The target is a bacterial glutaredoxin, and the binder is a nanobody, numbered straight along its chain.

Target sequence: MDAQEQIREQITQSPVVLYMKGSPAMPQCGFSSTAVQLLRACGVREFVSVNVLESPEIRQGIKDFSNWPTIPQLYVKGEFVGGCDIMREMYASGELQQLLGGLGPN
Starting nanobody sequence: QVQLVESGGGLVQPRGSLRLSCAASGFTVRTRAMSWYRQAPGKEREMVSTITGYGGATNYSDSVKGRFTISRDNAKNTVYLHMNSLKPEDTAVYYCNAGSPYDNPWGQGTQVTVSS

The predicted pose of the binder on its target:
Amino acid sequence: MDAQEQIREQITQSPVVLYMKGSPAMPQCGFSSTAVQLLRACGVREFVSVNVLESPEIRQGIKDFSNWPTIPQLYVKGEFVGGCDIMREMYASGELQQLLGGLGPN
Amino acid sequence: QVQLVESGGGLVQPRGSLRLSCAASGFTVRTRAMSWYRQAPGKEREMVSTITGYGGATNYSDSVKGRFTISRDNAKNTVYLHMNSLKPEDTAVYYCNAGSPYDNPWGQGTQVTVSS
């Protein structure tokens, strides 16, 4: 399965998917750490995370998939939302909370 | 259903300008990443530019950086590609797409022809 097909399956299998450096328990960069904290602040305790440091193919593949050059990348309901800076801006405005409000733990 | 309609293409002289439009229906462009692609005859479709949903951050391919500008009008549910300093190499059919091109349909595109 090539990287684009794998990413497509990953983002369609969960309502919230975060591509990041490291894991939610041990983020490996400040931007990825901030993205995790923002998701938790919105009440999203259970989400799929993909550690791009474990796969160069996925790391490059997700940048190609989204046409976006940086990590982290947030996907909600299969759609690319943005990276850390966009998530931070959406949190400050309340829009991240609105986007994620129906997607918290069940 | 998601629907994207590209328009604004045409024949233009080198170093000329065009503005392409991508009118969306079935979803709002405000919260969704939108991209322009192009495909020249005999070539694979290539990314040209992307604009994120909220926040409006942009990314460009190296071949168009500094010459093209992507923008969005949320009230019209429309994304634009402003093309300046056009070159014969920019001749292609231009397509817009929402989010991942794998999960969203392509429109018919709009032909841009830069005469030599």

Everything here, the structures and the effects on binding alike, comes from computer models, and none of it has been measured in a laboratory.

## Variant 1: Arg32Thr

In this nanobody, Arg32Thr is predicted to leave binding about where it was. Arg32 sits in CDR1, where it lies against the target's Glu79 and forms a salt bridge with it. Threonine is short and uncharged, so the salt bridge goes and only a glancing contact with Glu79 remains. Nearby, the binder's Thr50 gives up a hydrogen bond to the target's Asn67 but now touches Trp68, and Tyr102 reaches Gln4. One reading is that a salt bridge at the surface adds little net affinity, since both charges must give up water to form it. The starting design stays the current lead, with Arg32 in place.

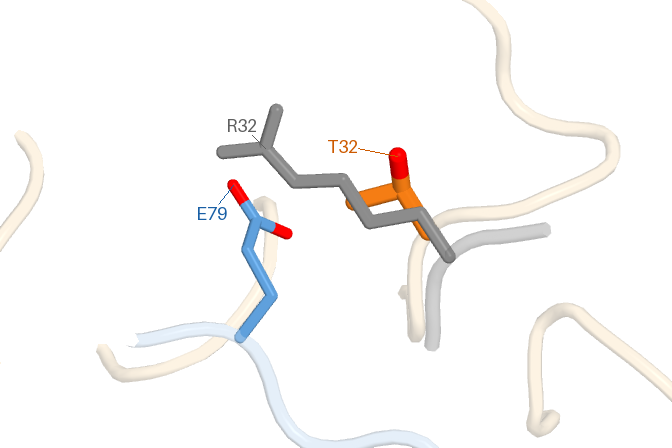
Arg32Thr beside the target's Glu79, with the old side chain in gray, the new one in orange and the target residue in blue. In every panel, a dashed line is a polar contact in that particular model; a bond that most other predictions lack is treated as absent in the text.

## Variant 2: Tyr54Ile, Ser100His and Tyr102Phe

Tyr54Ile, Ser100His and Tyr102Phe together, against the current lead: the predicted advantage goes to the current lead. In that lead, Tyr54 of CDR2 rests on the target's Met90, while in CDR3 Ser100 touches Phe65 and Tyr102 lies against Arg8. For the variant, the model does not settle on a reliable placement, so we can't say what the new side chains touch. Isoleucine does remove an aromatic ring beside Met90, which may hurt, but three mutations arrive together and none can be blamed alone. All three are dropped.

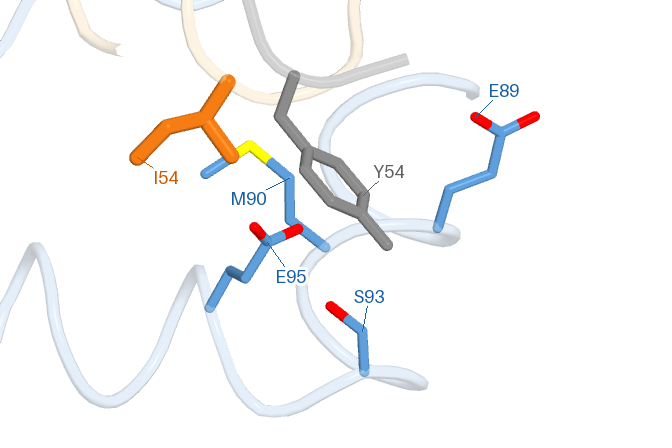
Tyr54Ile, drawn with the target's Glu89, Met90, Ser93 and Glu95.

## Variant 3: Gly99Lys

Gly99Lys: probably a better binder, according to the predictions. Gly99 is in CDR3, and with no side chain it does little more than graze the target's Glu79. Lysine at the same place lies along the target's Phe65. The neighborhood fills in too: the binder's Tyr54 now meets Leu99, and Pro101 meets Arg8 and Thr12. A likely reason is that lysine's long carbon chain covers a greasy ring that glycine leaves exposed. Lys99 is carried forward, and this variant becomes the current lead.

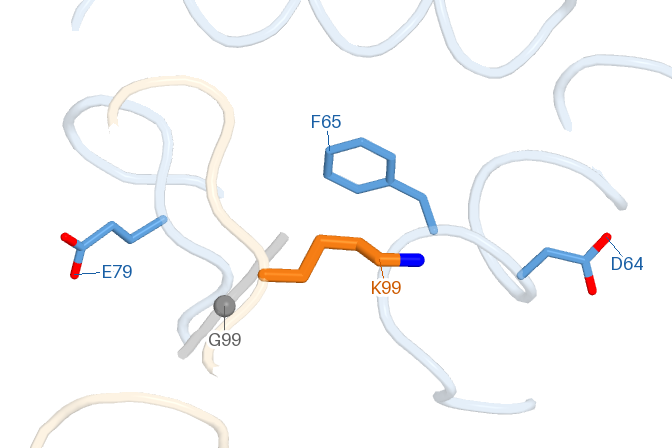
Gly99Lys, drawn with the target's Asp64, Phe65 and Glu79.

## Variant 4: Thr50Ile, Pro101Ala and Tyr102Trp

The combination of Thr50Ile, Pro101Ala and Tyr102Trp improves predicted binding. Position 50 is in CDR2, where threonine touches the target's Asn67; isoleucine touches Asn67, Trp68 and Phe80. In CDR3, Pro101 lies against Arg8, Ile11, Thr12 and Gly78. Alanine keeps Ile11 and Gly78, and its backbone pairs with the backbone of Gly78. Next door, Tyr102 touches Thr12, while tryptophan covers Thr12 and Gly78 and hydrogen-bonds to the backbone of Lys77. The salt bridge between the binder's Arg32 and Glu79 disappears along the way. More nonpolar surface against Trp68 and Phe80 is a plausible part of the gain, but the three mutations come as a set, so the credit is shared. All three join Lys99 in the new current lead.

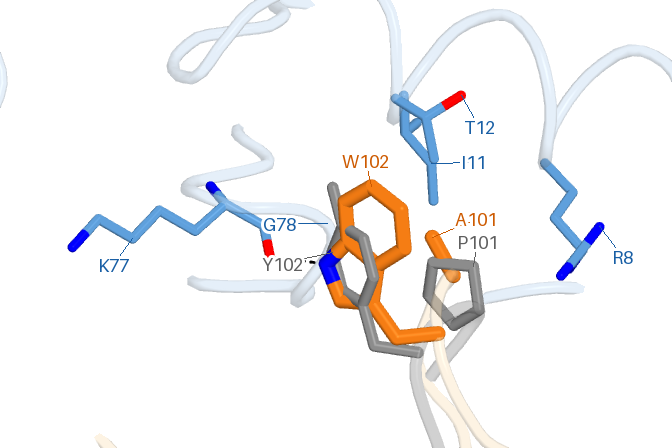
Pro101Ala and Tyr102Trp, drawn with the target's Arg8, Ile11, Thr12, Lys77 and Gly78.

## Variant 5: Ala33Ser, Tyr54His and Gly55Asp

Ala33Ser, Tyr54His and Gly55Asp together seem to diminish predicted affinity, and by a large margin. Ala33, in CDR1, just grazes the target's Phe80. In CDR2, Tyr54 is well occupied, lying against Met90, Glu95 and Leu99, and Gly55 skims Glu89. The variant's own placement is too uncertain to read contacts from. Aspartate brings a negative charge close to the target's Glu89, and like charges repel, so that is one suspect. The test can't separate it from the other two. The current lead is unchanged.

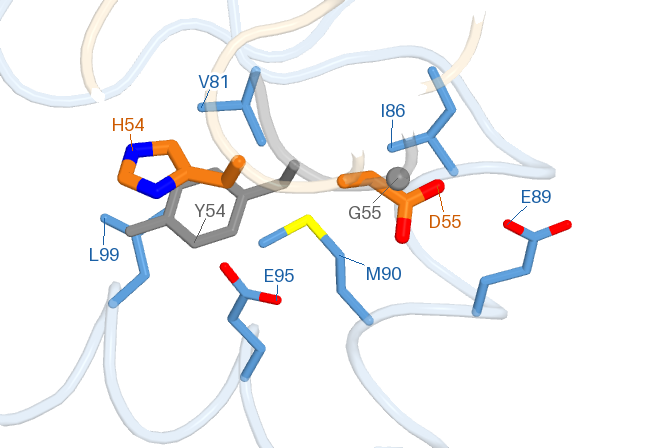
Tyr54His and Gly55Asp, drawn with the target's Val81, Ile86, Glu89, Met90, Glu95 and Leu99.

## Variant 6: Trp102Leu

In this nanobody, Trp102Leu is predicted to reduce binding. Trp102 is the CDR3 side chain that covers the target's Thr12 and Gly78 and hydrogen-bonds to the backbone of Lys77. Leucine manages only a light touch on Lys77. The binder's Tyr54 also loses Leu99, while Arg32 regains its salt bridge with Glu79, which evidently doesn't make up the difference. The inference is that leucine, though greasy, is too small to cover what the broad indole ring covers. Trp102 stays in the current lead.

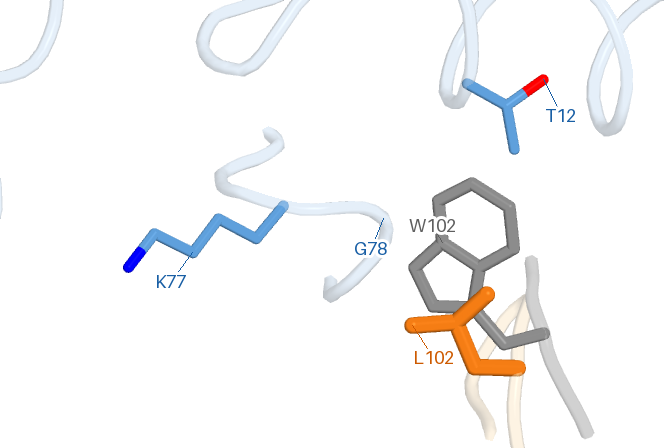
Trp102Leu, drawn with the target's Thr12, Lys77 and Gly78.

## Variant 7: Ile50Thr

Ile50Thr against the current lead: the predicted advantage goes to the current lead. This puts the original CDR2 residue back while leaving Ala101 and Trp102 alone. Isoleucine touches the target's Asn67, Trp68 and Phe80; threonine keeps only Asn67. Arg32 again picks up its salt bridge with Glu79, and again the prediction falls. Losing nonpolar contact with two aromatic residues is the likely cost. It also tells us something about the earlier triple mutation: Ile50 is pulling weight of its own there. It stays.

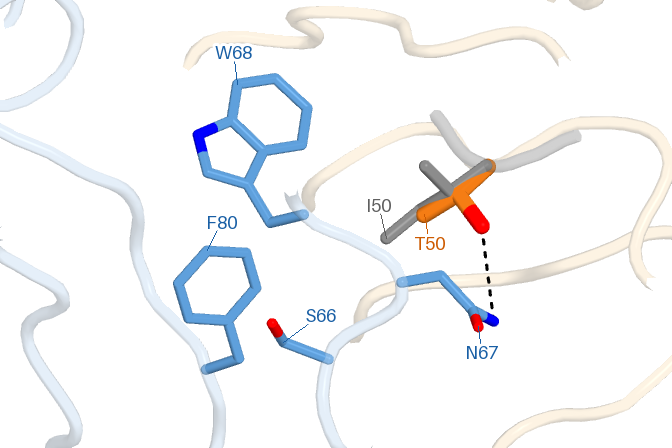
Ile50Thr, drawn with the target's Ser66, Asn67, Trp68 and Phe80.

## Variant 8: Thr58Phe

Thr58Phe: probably a neutral change, on the predictions. Thr58 is in CDR2, at the edge of the target's Trp68, and it makes only slight contact there. We might expect phenylalanine to stack on that tryptophan, but in the model it touches it just as lightly. Meanwhile the binder's Tyr54 loses Glu95, and Asn59 loses its hydrogen bond to the backbone of Asn67. A bigger ring seems to gain nothing if it doesn't settle onto the surface. The current lead keeps Thr58.

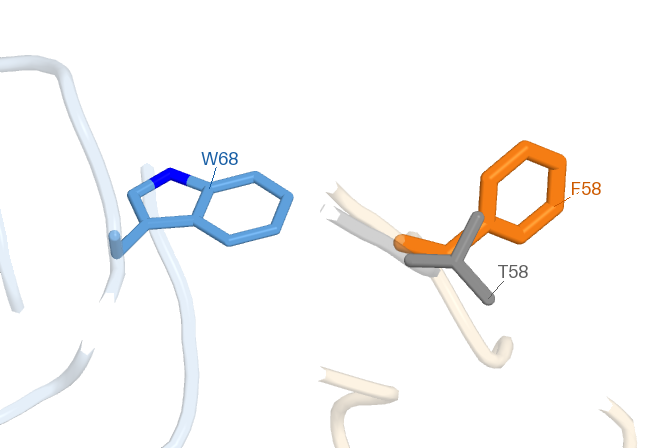
Thr58Phe, drawn with the target's Trp68.

## Variant 9: Tyr54Asn, Thr58Ser and Ala101Ser

The set of Tyr54Asn, Thr58Ser and Ala101Ser weakens predicted binding, and the drop is large. Tyr54 starts out against the target's Met90, Glu95 and Leu99, and Thr58 at the edge of Trp68. Ala101, in CDR3, sits against Ile11 and Gly78, with its backbone paired to that of Gly78. The model gives no dependable position for the variant, so the new contacts are unknown. Asparagine is smaller and more polar than tyrosine, a poor match for Met90 and Leu99, and that may contribute. With three mutations at once, it remains a suspicion. None is kept.

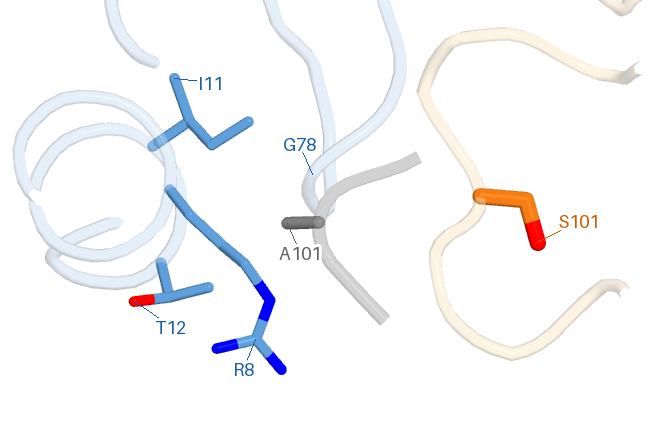
Ala101Ser, with the variant laid onto the earlier design's pose, drawn with the target's Arg8, Ile11, Thr12 and Gly78.

## Variant 10: Asn59Lys

Asn59Lys seems to diminish predicted affinity, again by a large margin. Asn59, in CDR2, hydrogen-bonds to the backbone of the target's Asn67 and rests on Trp68 and Pro69. Lysine still rests on Trp68 and Pro69, but the hydrogen bond is gone. Other contacts appear: Arg32 with Glu79, Thr52 with Phe80, and Lys99 with the backbone of Asp64. The lost hydrogen bond can't be the whole story, because Thr58Phe loses the same one at no predicted cost. Perhaps a longer, charged side chain simply fits badly here, though the contacts don't prove it. Asn59 stays.

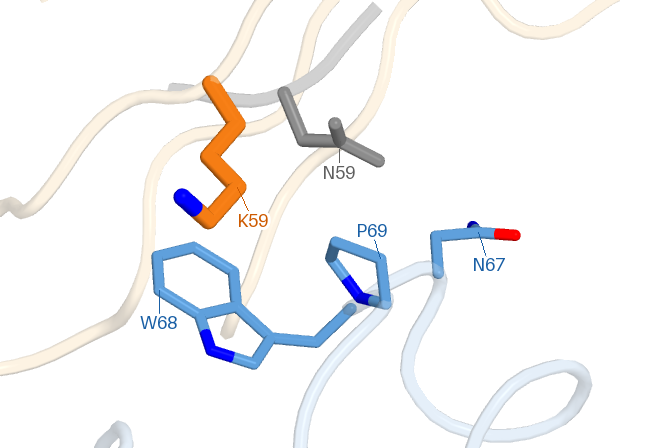
Asn59Lys, drawn with the target's Asn67, Trp68 and Pro69.

## Variant 11: Thr52Ile

In this nanobody, Thr52Ile is predicted to reduce binding. Thr52 is in the middle of CDR2, against the target's Trp68 and Ile86. Isoleucine keeps both and adds Phe80, so on paper it has more contact. The contact list therefore doesn't explain the loss. It does warn us that a longer list of neighbors is not the same thing as a better fit. Thr52 remains in the current lead.

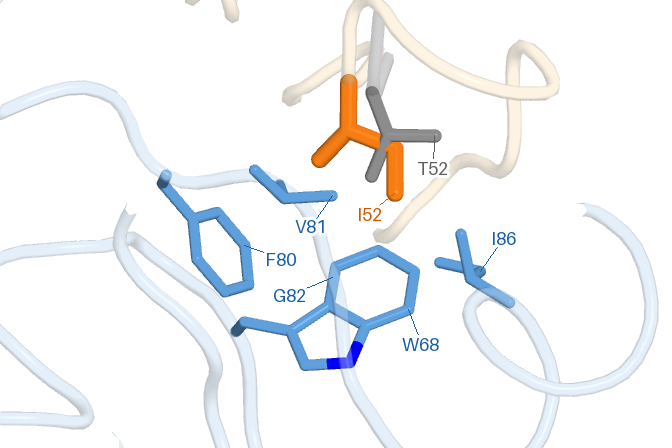
Thr52Ile, drawn with the target's Trp68, Phe80, Val81, Gly82 and Ile86.

## Variant 12: Gly55Val

Gly55Val against the current lead: the predicted advantage goes to the variant. Gly55, in CDR2, has no side chain and only skims the target's Glu89. Valine lies against both Ile86 and Glu89. It is a single mutation, so the gain belongs to it. The likely reason is that a compact nonpolar side chain covers Ile86 without putting a charge beside Glu89. Val55 is carried forward, and the current lead now has Ile50, Val55, Lys99, Ala101 and Trp102.

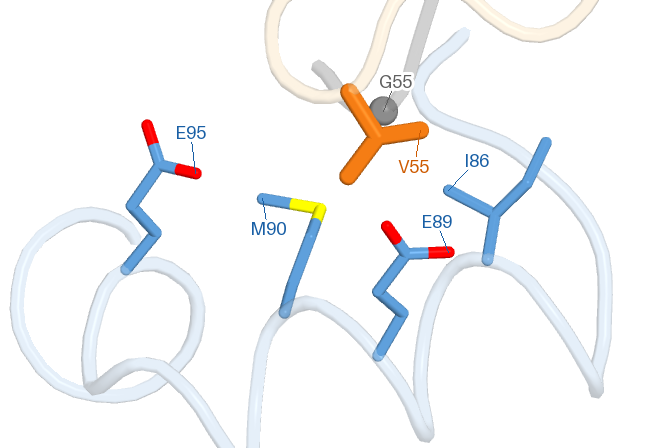
Gly55Val, drawn with the target's Ile86, Glu89, Met90 and Glu95.

## Variant 13: Ala33Pro

Ala33Pro: probably a neutral change, on the predictions. Ala33 is in CDR1 and only grazes the target's Phe80. Proline makes fuller contact with that ring, yet the prediction doesn't move. Perhaps the extra nonpolar contact is too small to matter, or is paid for elsewhere; the contacts don't say. The current lead keeps Ala33.

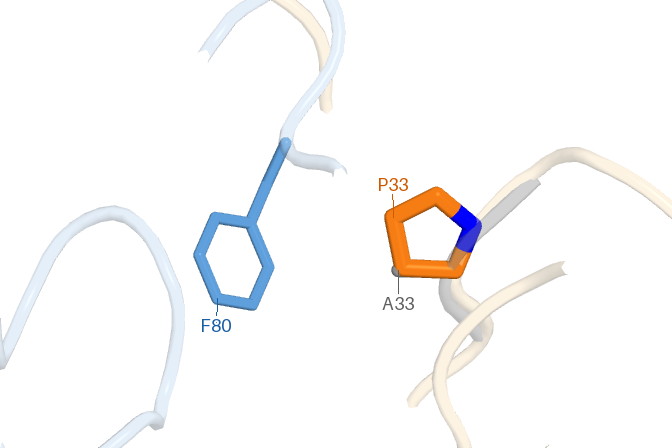
Ala33Pro, drawn with the target's Phe80.

## Variant 14: Trp102Phe

Trp102Phe has no clear effect on predicted binding. Phenylalanine keeps the CDR3 contacts with the target's Thr12 and Gly78 but loses the hydrogen bond to the backbone of Lys77. Set this beside Trp102Leu, which loses those contacts and is predicted to bind less well. Together they suggest that the flat aromatic surface matters more here than the hydrogen bond. Trp102 stays, since a tie changes nothing.

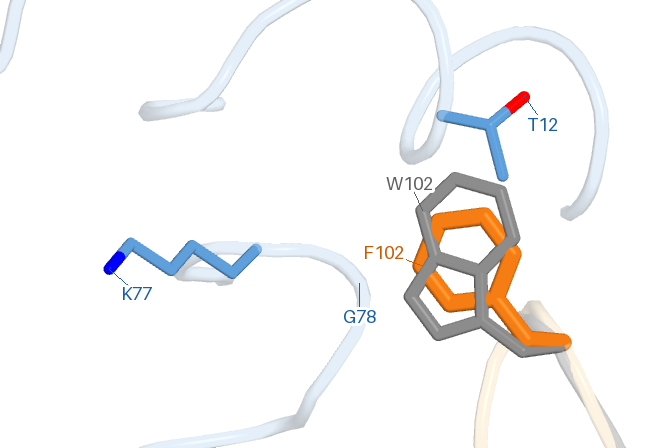
Trp102Phe, drawn with the target's Thr12, Lys77 and Gly78.

## Variant 15: Thr52Ala

Thr52Ala seems to diminish predicted affinity, and the drop is large. Alanine at this CDR2 position loses the target's Trp68 and Ile86 and touches Phe80 instead. The surroundings shift as well. Arg30 loses its salt bridge with Glu95, Ile50 loses Trp68, and Tyr54 trades Met90 for Val81. There are gains, including Arg32 with Glu79 and a backbone pairing between the binder's Gly53 and Phe80, but they don't rescue it. Alanine is probably too small to hold the contacts threonine makes. Thr52 stays.

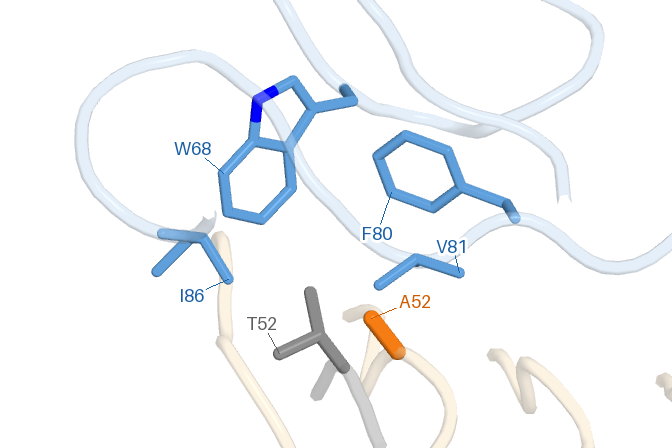
Thr52Ala, drawn with the target's Trp68, Phe80, Val81 and Ile86.

## Variant 16: Asn59Trp, Ala101Val and Asp103Asn

In this nanobody, Asn59Trp, Ala101Val and Asp103Asn together are predicted to reduce binding, by a wide margin. Asn59 has its hydrogen bond to the backbone of the target's Asn67 and its contacts with Trp68 and Pro69. Ala101 touches Ile11 and Gly78, and its backbone bonds to Arg8 and to the backbone of Gly78. Asp103, also in CDR3, has no steady contact with the target. The variant can't be placed with any confidence. Tryptophan is much larger than asparagine and may not fit, but the loss can't be pinned on one mutation. The current lead holds.

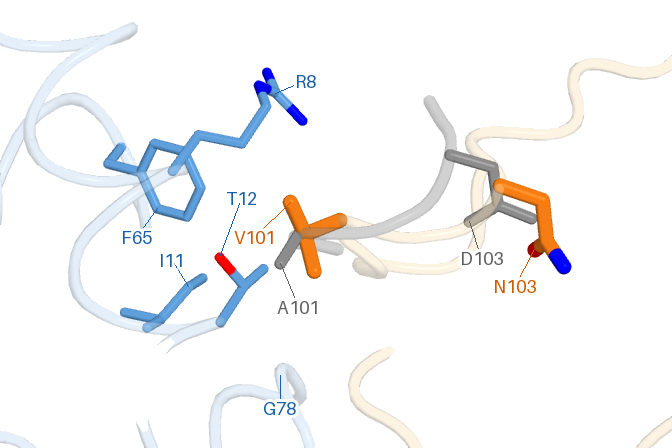
Ala101Val and Asp103Asn, drawn with the target's Arg8, Ile11, Thr12, Phe65 and Gly78.

## Variant 17: Thr52Asn

Thr52Asn against the current lead: the predicted advantage goes to the current lead, and it is a large one. Asparagine still touches the target's Trp68 and picks up Phe80, but it loses Ile86, and the neighboring Val55 loses Glu89. A more polar side chain is a plausible mismatch for this largely nonpolar patch. Thr52 stays once more.

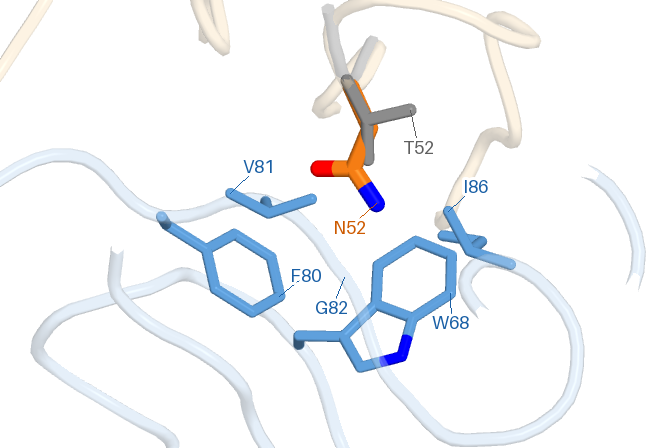
Thr52Asn, drawn with the target's Trp68, Phe80, Val81, Gly82 and Ile86.

## Variant 18: Lys99Arg

Lys99Arg: probably a neutral change, on the predictions. In CDR3, Lys99 lies along the target's Phe65 and hydrogen-bonds to its backbone. Arginine also lies along Phe65, but its hydrogen bond goes to Gln4. Both are long and positively charged, which may be why one replaces the other so easily. The current lead keeps Lys99.

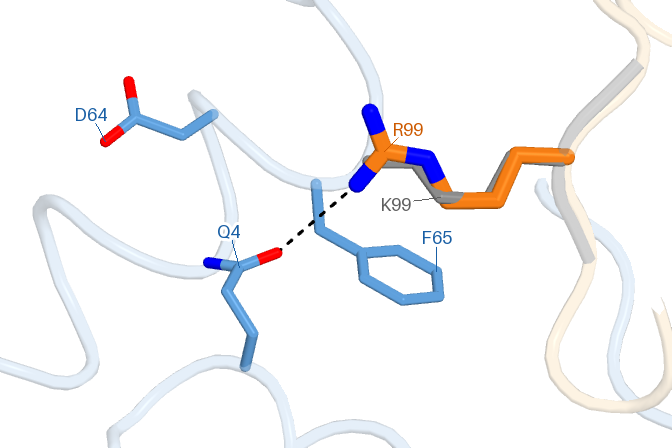
Lys99Arg, drawn with the target's Gln4, Asp64 and Phe65.

## What this target wants

The best design overall is the lead set by Gly55Val. It differs from the start by Thr50Ile, Gly55Val, Gly99Lys, Pro101Ala and Tyr102Trp, and it is predicted to bind far better than the start.

Best design sequence: QVQLVESGGGLVQPRGSLRLSCAASGFTVRTRAMSWYRQAPGKEREMVSIITGYVGATNYSDSVKGRFTISRDNAKNTVYLHMNSLKPEDTAVYYCNAKSAWDNPWGQGTQVTVSS

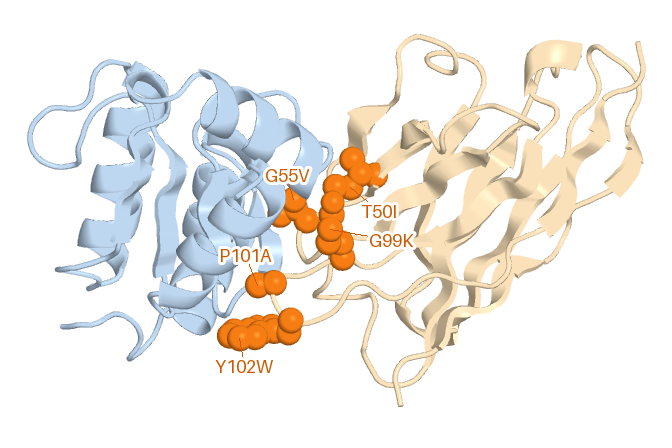
The whole final complex, with the target in pale blue, the nanobody in pale orange and the side chains that differ from the start as orange spheres.

So what do the predictions favor? In CDR2, they favor a nonpolar side chain at position 50, where isoleucine meets the target's Trp68 and Phe80 and threonine falls short. At 55 they favor small and nonpolar: valine covers Ile86, while aspartate appears only in a losing set. Position 52 wants threonine itself, since isoleucine, alanine and asparagine all lose. Asn59 is best left alone: lysine is costly there by itself, and tryptophan appears only in a losing set.

In CDR3, position 99 wants a long, positively charged side chain along Phe65, and lysine and arginine serve equally well. Position 102 wants an aromatic ring over Thr12 and Gly78. Tryptophan and phenylalanine tie, and leucine is worse. Alanine at 101 sits in the best design, but it arrives with two other mutations, and serine and valine are tried only in groups, so its own share is unknown. Tyr54 is similar: every set that replaces it loses, yet it is never tested alone.

Some places look tolerant. Ala33Pro and Thr58Phe change little, and so does losing Arg32, whose salt bridge with Glu79 comes and goes without tracking predicted binding. The things to avoid, then, are chasing that salt bridge, shrinking the ring at 102, disturbing Thr52 or Asn59, and counting contacts as if each were worth the same.